The target was a DUF2470 domain-containing protein from an Actinomycetota bacterium.

Target sequence: MTTTMHPPLDEAGRLAVVQRHRDDIAQIFATLGATLIGVLSDESTLRRVDLHGVEFVAEFPIERGLGNILTAEVALDQLLGFDTFIHELSVECEESRIARMDALPL

Starting nanobody, numbered sequentially rather than by an antibody scheme: EVQLVESGGGLVQTGDSLRLSCAASGSIFDAKYLAWFRQAPGKQRELVARVDSSGDIDYADFAKVRFTISRDTAKQTVYLQMSSLRPEDTAVYYCAVFLPTGKYWGQGTQVTVSS

In silico complex, binder last:
Amino acid sequence: MTTTMHPPLDEAGRLAVVQRHRDDIAQIFATLGATLIGVLSDESTLRRVDLHGVEFVAEFPIERGLGNILTAEVALDQLLGFDTFIHELSVECEESRIARMDALPL
Amino acid sequence: EVQLVESGGGLVQTGDSLRLSCAASGSIFDAKYLAWFRQAPGKQRELVARVDSSGDIDYADFAKVRFTISRDTAKQTVYLQMSSLRPEDTAVYYCAVFLPTGKYWGQGTQVTVSS
């Protein structure tokens, strides 16, 4: 390997970046009409074990399309410098109940 | 780890067609989404089209009629067929693979549509 690379941030480092950008993050979710619940706990059974990133939990208005959510994920990735995922809550899904319970407010 | 290489971009005229290709150099079998995004200068990168693991396809409104995403699983290649191109379609087009391990992107291929 001929290129020097920074080591990836650990979980604490990624959360520090999230806190630094909390207003910009809130604006991205507000543009979607979404309610940001928080960041999924690293102890959650929903946590992607191999993801070196942050997983947000949010409620979305029914009329939002999947394309808008994926565009927002990519905007968050570019803002934060690491991969993100948005857990979209729904009313009648066990996964949504777990995600809401396991979300840590910013 | 997955590497993606886009090709097929270029300078074309309004009304032309182009086919973009994205070759993957790792397994994309577990992909949640295979997608094309685009980014015009000074604009946010936006979804063009995606296909999920069940084969369900979704398009941005501007792409619904004129663009077609497809995949060749045997070749690990994702395509974007673009027809009736307009100057507004001028952008860098990116292939993306959303895996459980993260998002993987190509370097982008420039599409420029002149009037």

All structures and binding effects here were model predictions, and experiments might show something different.

The first trial made Y33T+D58Y in the starting nanobody, which served as the current lead. Binder Y33, in CDR1, had rested against L66 and L70 on a target helix, while D58, in CDR2, had only grazed target L66 and G67. Predicted affinity decreased sharply. The variant had no reliable bound arrangement, so its new contacts could not be read. Threonine may have covered the leucines poorly, or the new tyrosine may have crowded the helix, but the pairing left these possibilities unresolved.

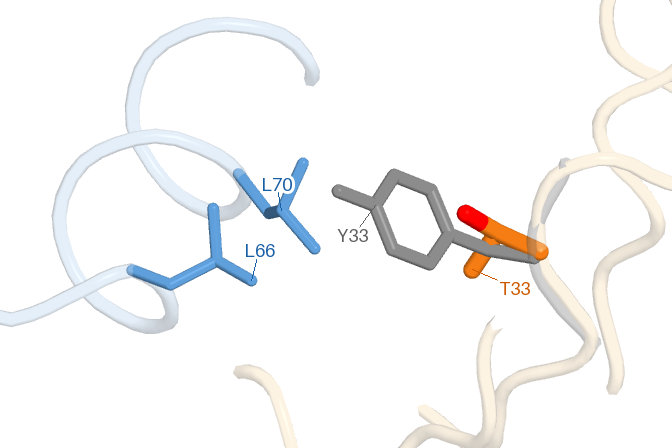
Y33T near target L66 and L70, overlaid on the earlier pose, with the old side chain gray, the new one orange and target residues blue. Only one of the repeated predictions is pictured each time, with dashes for its possible hydrogen bonds; only those that persist from model to model count as bonds in the text.

Trial 2 tested Y33M+L99G, replacing the same tyrosine on target L66 and L70 along with a CDR3 leucine that had no consistent target contact. Computed binding went down, and the nanobody could not be placed with confidence. Methionine is hydrophobic but lacks a flat ring, and glycine lets a backbone move more freely. Altered packing or a looser CDR3 could each have contributed.

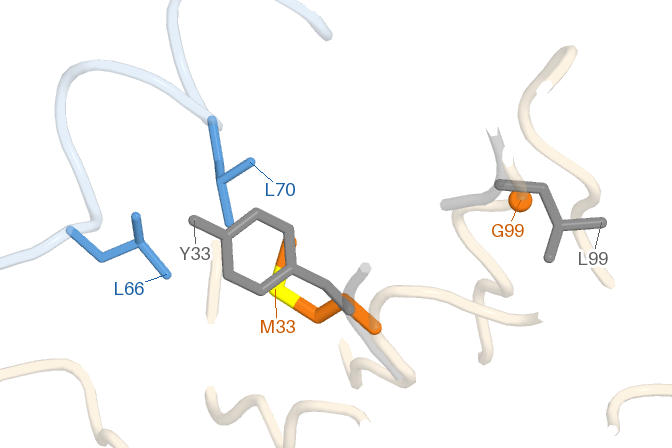
Y33M and L99G, shown with target L66 and L70.

Trial 3 made T101Y+K103T in CDR3. Binder T101 had lain against target D50. Binder K103 had formed salt bridges with target E73 and D77, a hydrogen bond from its backbone to target D83, and another to the backbone of target T84. The pair was expected to hurt binding greatly. No dependable complex emerged. A short, neutral threonine could not reproduce lysine's charge pairing, which was a plausible cause, although the bulkier residue at 101 might also have interfered.

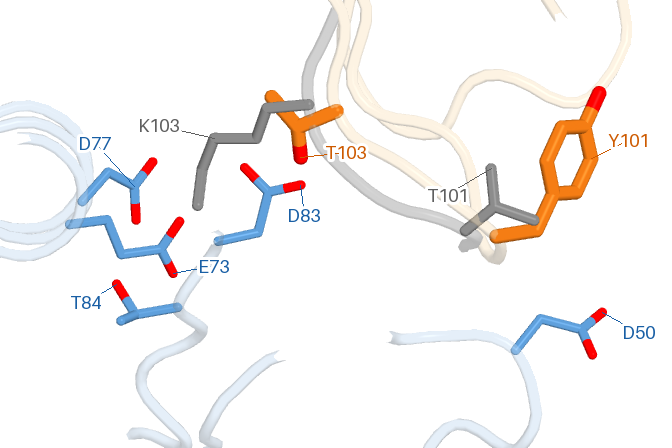
T101Y and K103T overlaid on the earlier pose, with target D50, E73, D77, D83 and T84.

In trial 4, Y33K+R50M changed two binder residues that had both leaned on target L66 and L70, one from CDR1 and one from CDR2. Predicted affinity was essentially unchanged, and the starting design remained the current lead. M50 touched both leucines, whereas K33 reached only L70. Binder F37 gained contact with target L70, and binder D58 gained hydrogen bonds to the backbone of target L66 and G67, but K103 lost its bond to target D83. The tyrosine was thus replaceable in this setting, perhaps because gains along the helix offset its loss.

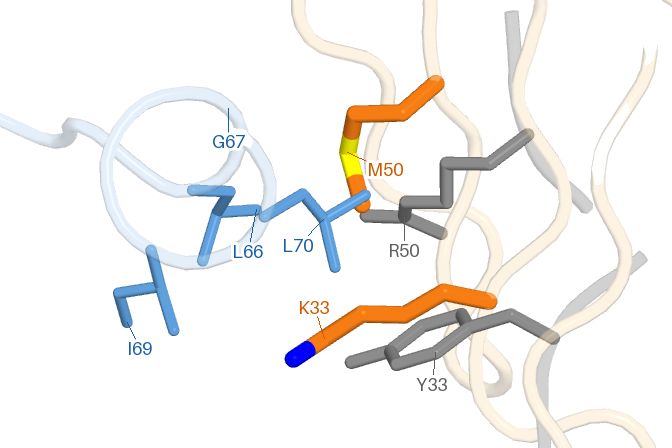
Y33K and R50M beside target L66, G67, I69 and L70.

Trial 5 introduced Y33L+D58N, exchanging the ring on target L66 and L70 and the aspartate that had brushed target L66 and G67. This variant badly underperformed the current lead in silico. Its placement was too uncertain to supply contacts that might explain why. Both substitutions looked mild, since leucine stayed hydrophobic and asparagine kept roughly the shape of aspartate, yet chemical resemblance was not enough to preserve the predicted complex.

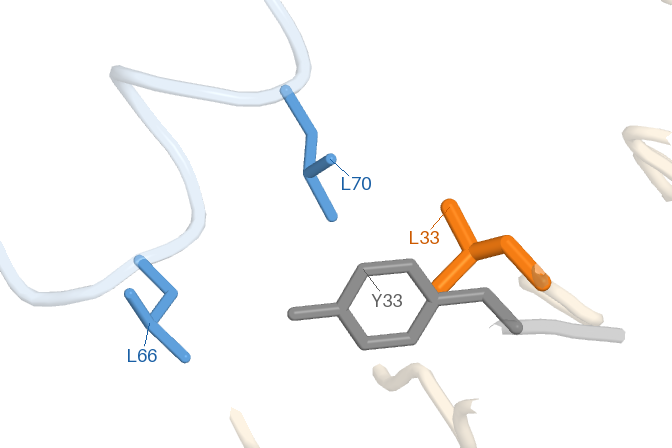
Y33L with target L66 and L70.

Trial 6 altered neighbouring CDR3 residues with F98L+L99D. Binder F98 had made light contact with target L70, E73 and V74, and L99 had no regular partner. The substitutions were predicted to destabilize the complex severely, leaving no trustworthy binding geometry. Removing the ring may have left a gap over the helix. Alternatively, the added negative charge may have disturbed a loop that faced several acidic target residues.

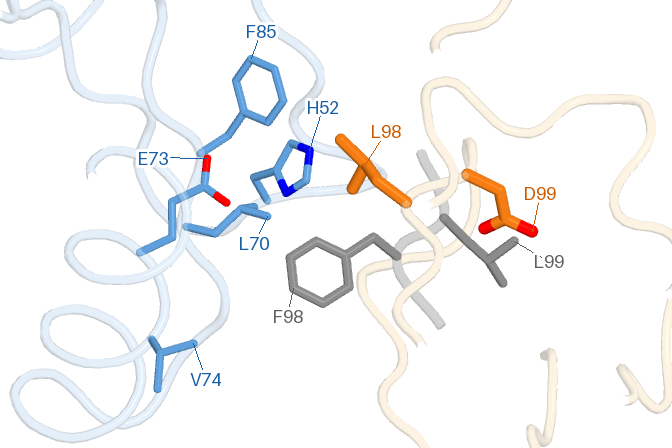
F98L and L99D with target H52, L70, E73, V74 and F85.

Trial 7 combined K32D+K103R. Binder K32 had sat near the similarly charged target R48, while K103 had paired with target E73 and D77. Computed binding went down steeply. On paper, one substitution removed a repulsion and the other kept a useful charge, but no clear bound structure resulted. Arginine's broad, flat end may have fitted poorly where lysine's compact amino group had been, though an effect of K32D could not be excluded.

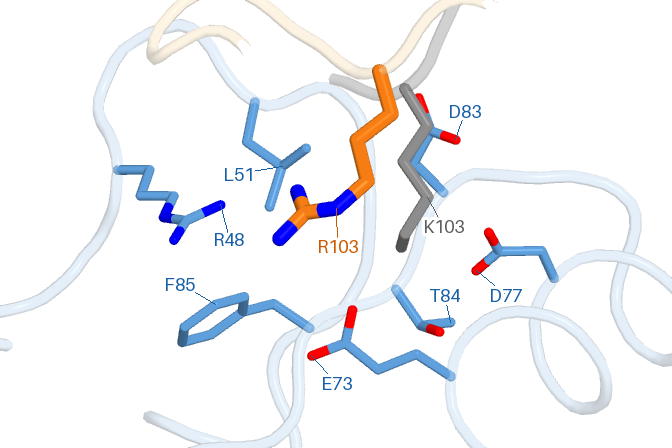
K103R overlaid on the earlier pose, with target residues including R48, E73, D77 and T84.

With T101F+K103H, trial 8 placed rings where binder threonine had met target D50 and binder lysine had engaged target E73, D77, D83 and T84. A large decrease in predicted affinity followed, and the new contacts could not be assigned. Histidine is shorter than lysine and mostly uncharged at neutral pH, so it probably served the two helical carboxylates poorly. The phenylalanine's share of the loss was unknown.

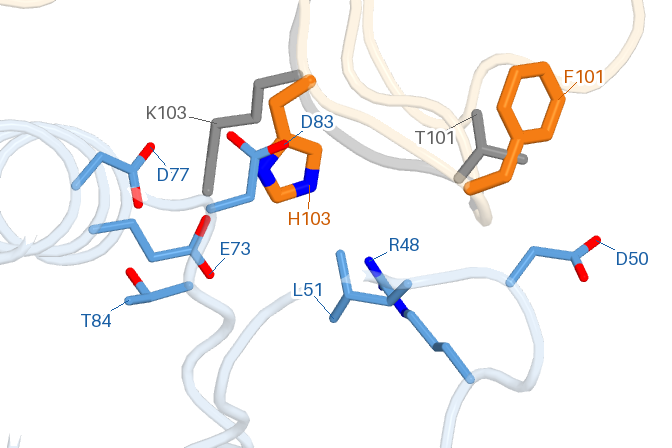
T101F and K103H overlaid on the earlier pose, with target residues including D50, L51, E73 and D77.

Trial 9 made K103I alone, replacing the lysine that had bridged target E73 and D77 and bonded to the backbone of target T84. This substitution was expected to hurt binding severely. The nanobody again lacked a convincing position on the target, and this time the loss could be traced to one site. Isoleucine offered hydrocarbon surface but neither charge nor a side-chain hydrogen-bond donor, suggesting that lysine's charged tip anchored the interface. Losing that anchor might also have sufficed to explain the earlier pairs involving K103.

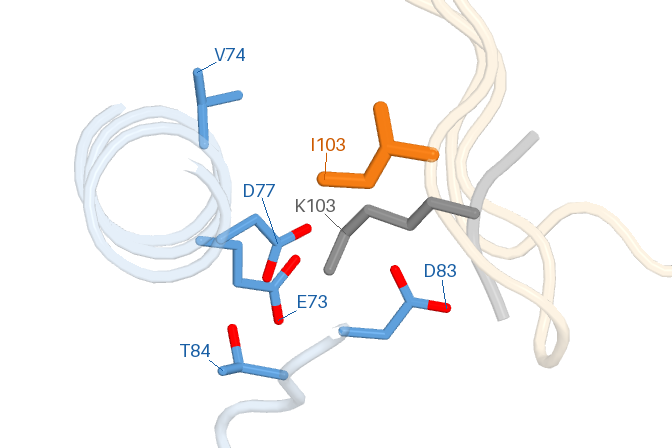
K103I with target E73, V74, D77, D83 and T84.

Trial 10 tested A31P+P100D. Binder A31, in CDR1, had made no lasting target contact, and P100, in CDR3, had skimmed target R48 and L51. Predicted affinity increased, and both substitutions were carried forward in the current lead. D100 now lay against target R48 and formed a salt bridge with it, while P31 still had no steady partner. The new charge pair was the most visible explanation, although moving a rigid proline out of one loop and adding one to another could also have mattered.

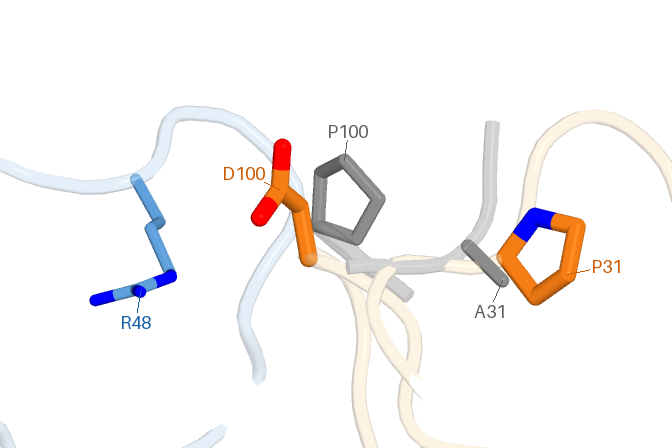
A31P and P100D with target R48.

Trial 11 applied L99F+D100P to that design. Binder L99 had just reached target F85, and D100 had held the salt bridge to target R48. The variant underperformed the current lead in silico. F99 made no more than glancing contact with F85, and the restored proline had only a backbone hydrogen bond to R48. The likely reading was that a charge pair had been given up with no extra packing in return.

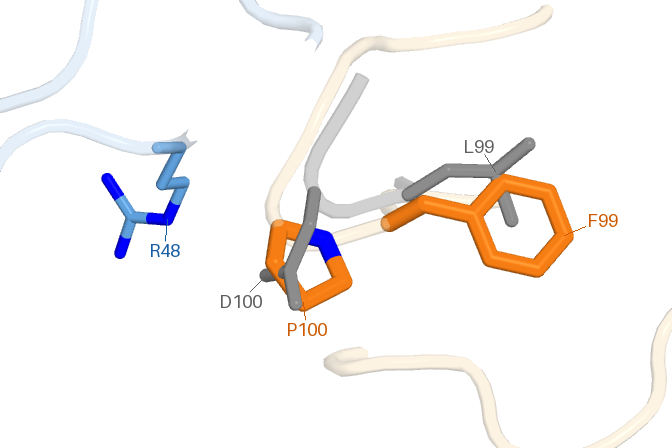
L99F and D100P with target R48.

Trial 12 made R50L+G102V. Binder R50 had pressed against target L66 and L70, while G102 had lightly touched target L51, D83 and F85. The pair was predicted to stabilize the complex, and this design became the current lead. L50 kept both leucine contacts, and V102 only grazed F85. Binder D52 now met target L66, and binder T101 gained contacts with target R48 and L51. Meanwhile D100 lost its salt bridge, and K103 lost its packing against target D77 while keeping the charge pair. An uncharged residue may have suited the leucine patch better, and valine may have reshaped CDR3, but their contributions were not separated.

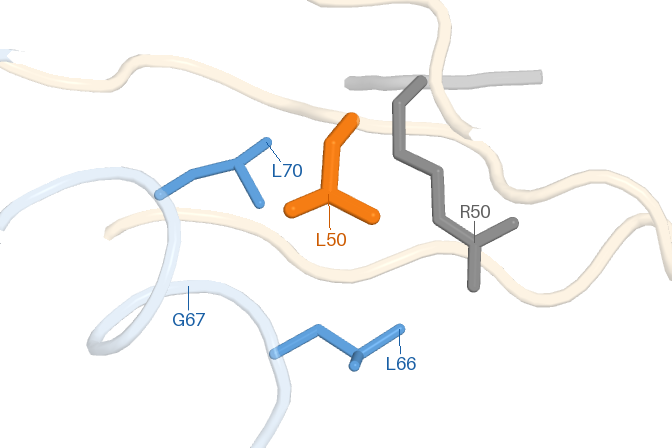
R50L beside target L66, G67 and L70.

In trial 13, the substitutions were F98Q+D100E. In the current lead, binder F98 had settled against target L70 and V74, and D100 made a backbone hydrogen bond to target R48. Computed binding went down. Q98 contacted target F85 instead, and E100 scarcely reached R48. Binder Y33 also lost target L66, while binder F37 and L50 both lost target L70. These wider losses suggested that the phenylalanine had helped seat the helix against the nanobody, though the longer acid at 100 might have added to the cost.

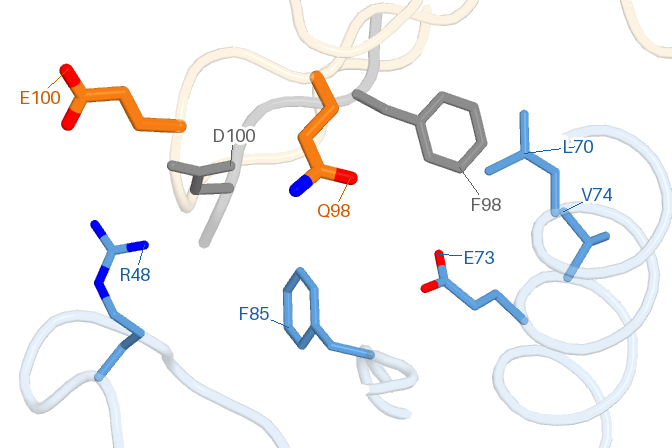
F98Q and D100E with target R48, L70, E73, V74 and F85.

Trial 14 examined D100P by itself, at the binder residue whose backbone had bonded to target R48. Predicted affinity stayed about level, and the current lead kept its aspartate. Proline made only faint contacts with target R48, L51 and F85. Unlike in trial 11, there was no salt bridge left to lose, which probably made the side chain dispensable. The value of a residue seemed to depend on the design around it.

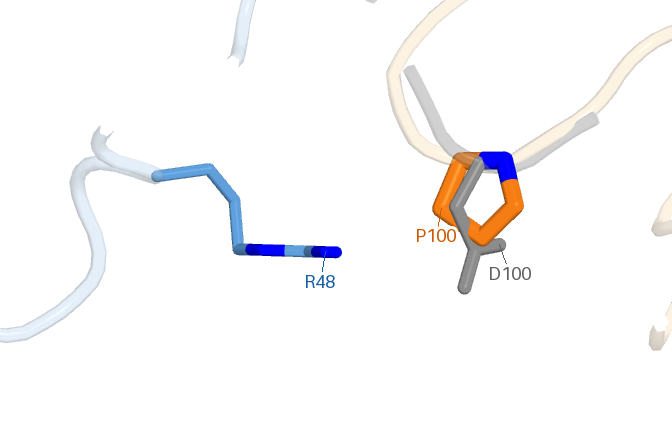
D100P beside target R48.

Trial 15 paired Y33L+K103Y. Binder Y33 had covered target L66 and L70, and K103 had lain against target F85 while keeping its links to target E73, D77 and T84. The substitutions were predicted to destabilize the complex greatly, and no credible interface could be described. Tyrosine could donate a hydrogen bond but supplied no positive charge, so the missing salt bridges were again a likely cause, possibly compounded by Y33L.

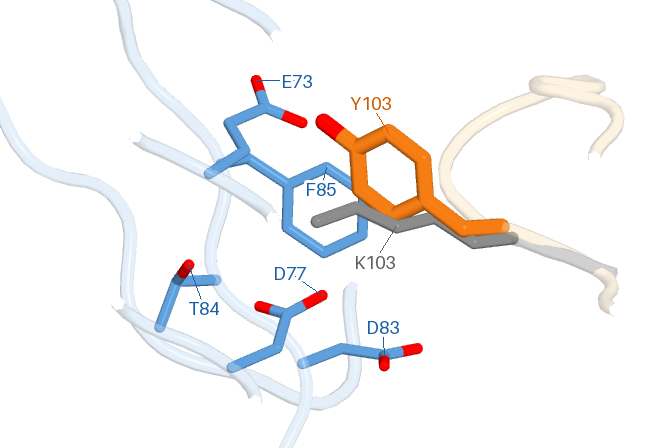
K103Y overlaid on the earlier pose, with target E73, D77, D83, T84 and F85.

Trial 16 enlarged two binder side chains with Y33W+T101H. Y33 had contacted target L66 and L70, and T101 had nestled among target R48, D50 and L51. Predicted affinity decreased. H101 hydrogen-bonded to R48 and kept the other two contacts, but W33 retained only L70. Binder F98 gained target F85, while binder F37 lost target L70, D52 lost target L66, and D58 lost its hydrogen bond to the backbone of target G67. The added bulk may have shifted the nanobody along the helix, costing more than the new contacts returned.

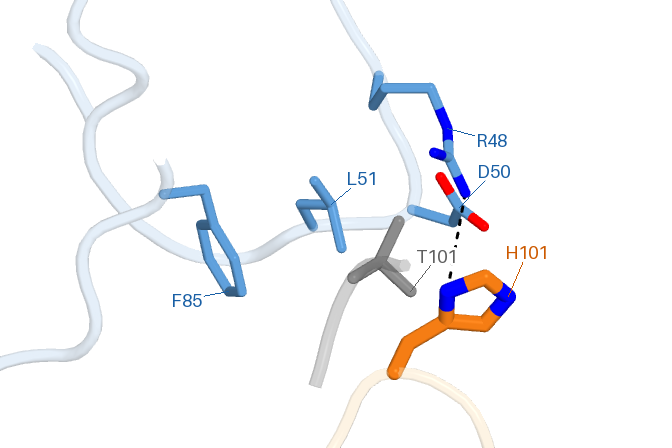
T101H with target R48, D50, L51 and F85.

Trial 17 made L50G, removing the binder side chain that had rested on target L66 and L70. Computed binding went up, and the glycine variant became the current lead. G50 had no persistent target contact, and no contacts were gained elsewhere, so the contacts did not explain the improvement. Glycine may have given the helix more room or allowed CDR2 to relax. Touching the target had evidently not made leucine the most favorable choice here.

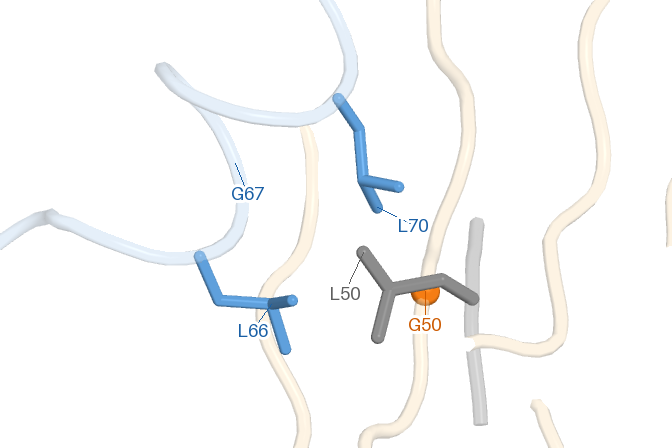
L50G with target L66, G67 and L70.

Trial 18 tested V102F+K103N. Binder V102 had been in marginal contact with target F85, while K103 had lain against target E73 and F85, paired with E73 and D77, and bonded to the T84 backbone. The variant underperformed the current lead by a wide margin in silico, and its binding mode was unresolved. Asparagine was polar but probably too short, and lacking in charge, to replace lysine. The larger residue at 102 might also have crowded the loop.

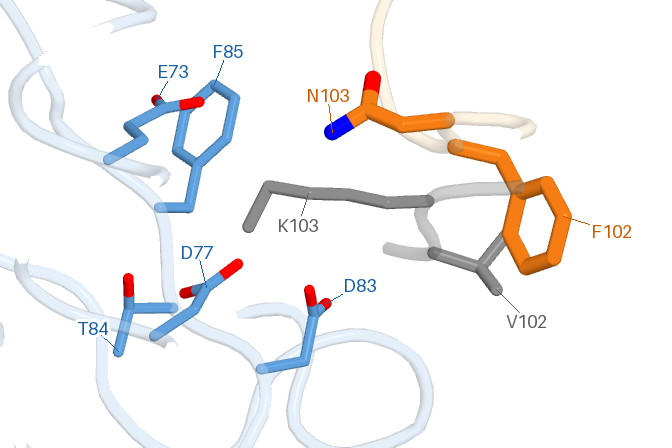
V102F and K103N with target E73, D77, D83, T84 and F85.

The best design overall came from trial 17 and carried A31P+R50G+P100D+G102V relative to the start. It far outperformed the starting nanobody in silico, and its interface was predicted with confidence.

Final sequence: EVQLVESGGGLVQTGDSLRLSCAASGSIFDPKYLAWFRQAPGKQRELVAGVDSSGDIDYADFAKVRFTISRDTAKQTVYLQMSSLRPEDTAVYYCAVFLDTVKYWGQGTQVTVSS

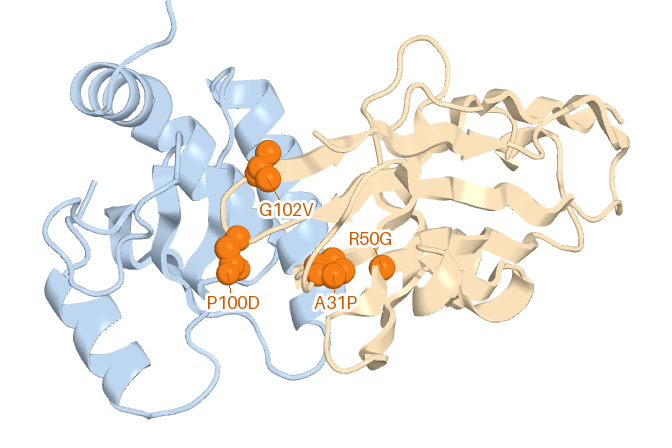
The whole final complex, with the target pale blue, the binder pale orange and side chains that differ from the start as orange spheres.

Most clearly, the predictions favored lysine at binder position 103, where it paired with target E73 and D77, bonded to the T84 backbone and lay against F85. Every variant that replaced it suffered a large predicted loss, even the one with arginine, although only isoleucine was tested alone.

The predictions also favored a largely aromatic surface against the target helix: binder Y33 on target L66 and L70, F98 on target L70 and V74, and framework F37 and W105 on target V74. Binder L47 and D58 met target G67 through packing and a hydrogen bond, respectively. The framework residues were never varied, and Y33 proved replaceable in one pairing. At binder position 50, glycine was preferred to leucine, and the starting arginine was unnecessary.

Against the target loop bearing R48, D50 and L51, the favored designs kept a compact T101, with valine beside it at 102, while position 100 ultimately accepted aspartate or proline. The changes to avoid were replacing K103 and, on the weaker evidence of paired substitutions, removing the ring at 98, changing L99 or putting a bulky ring at 101.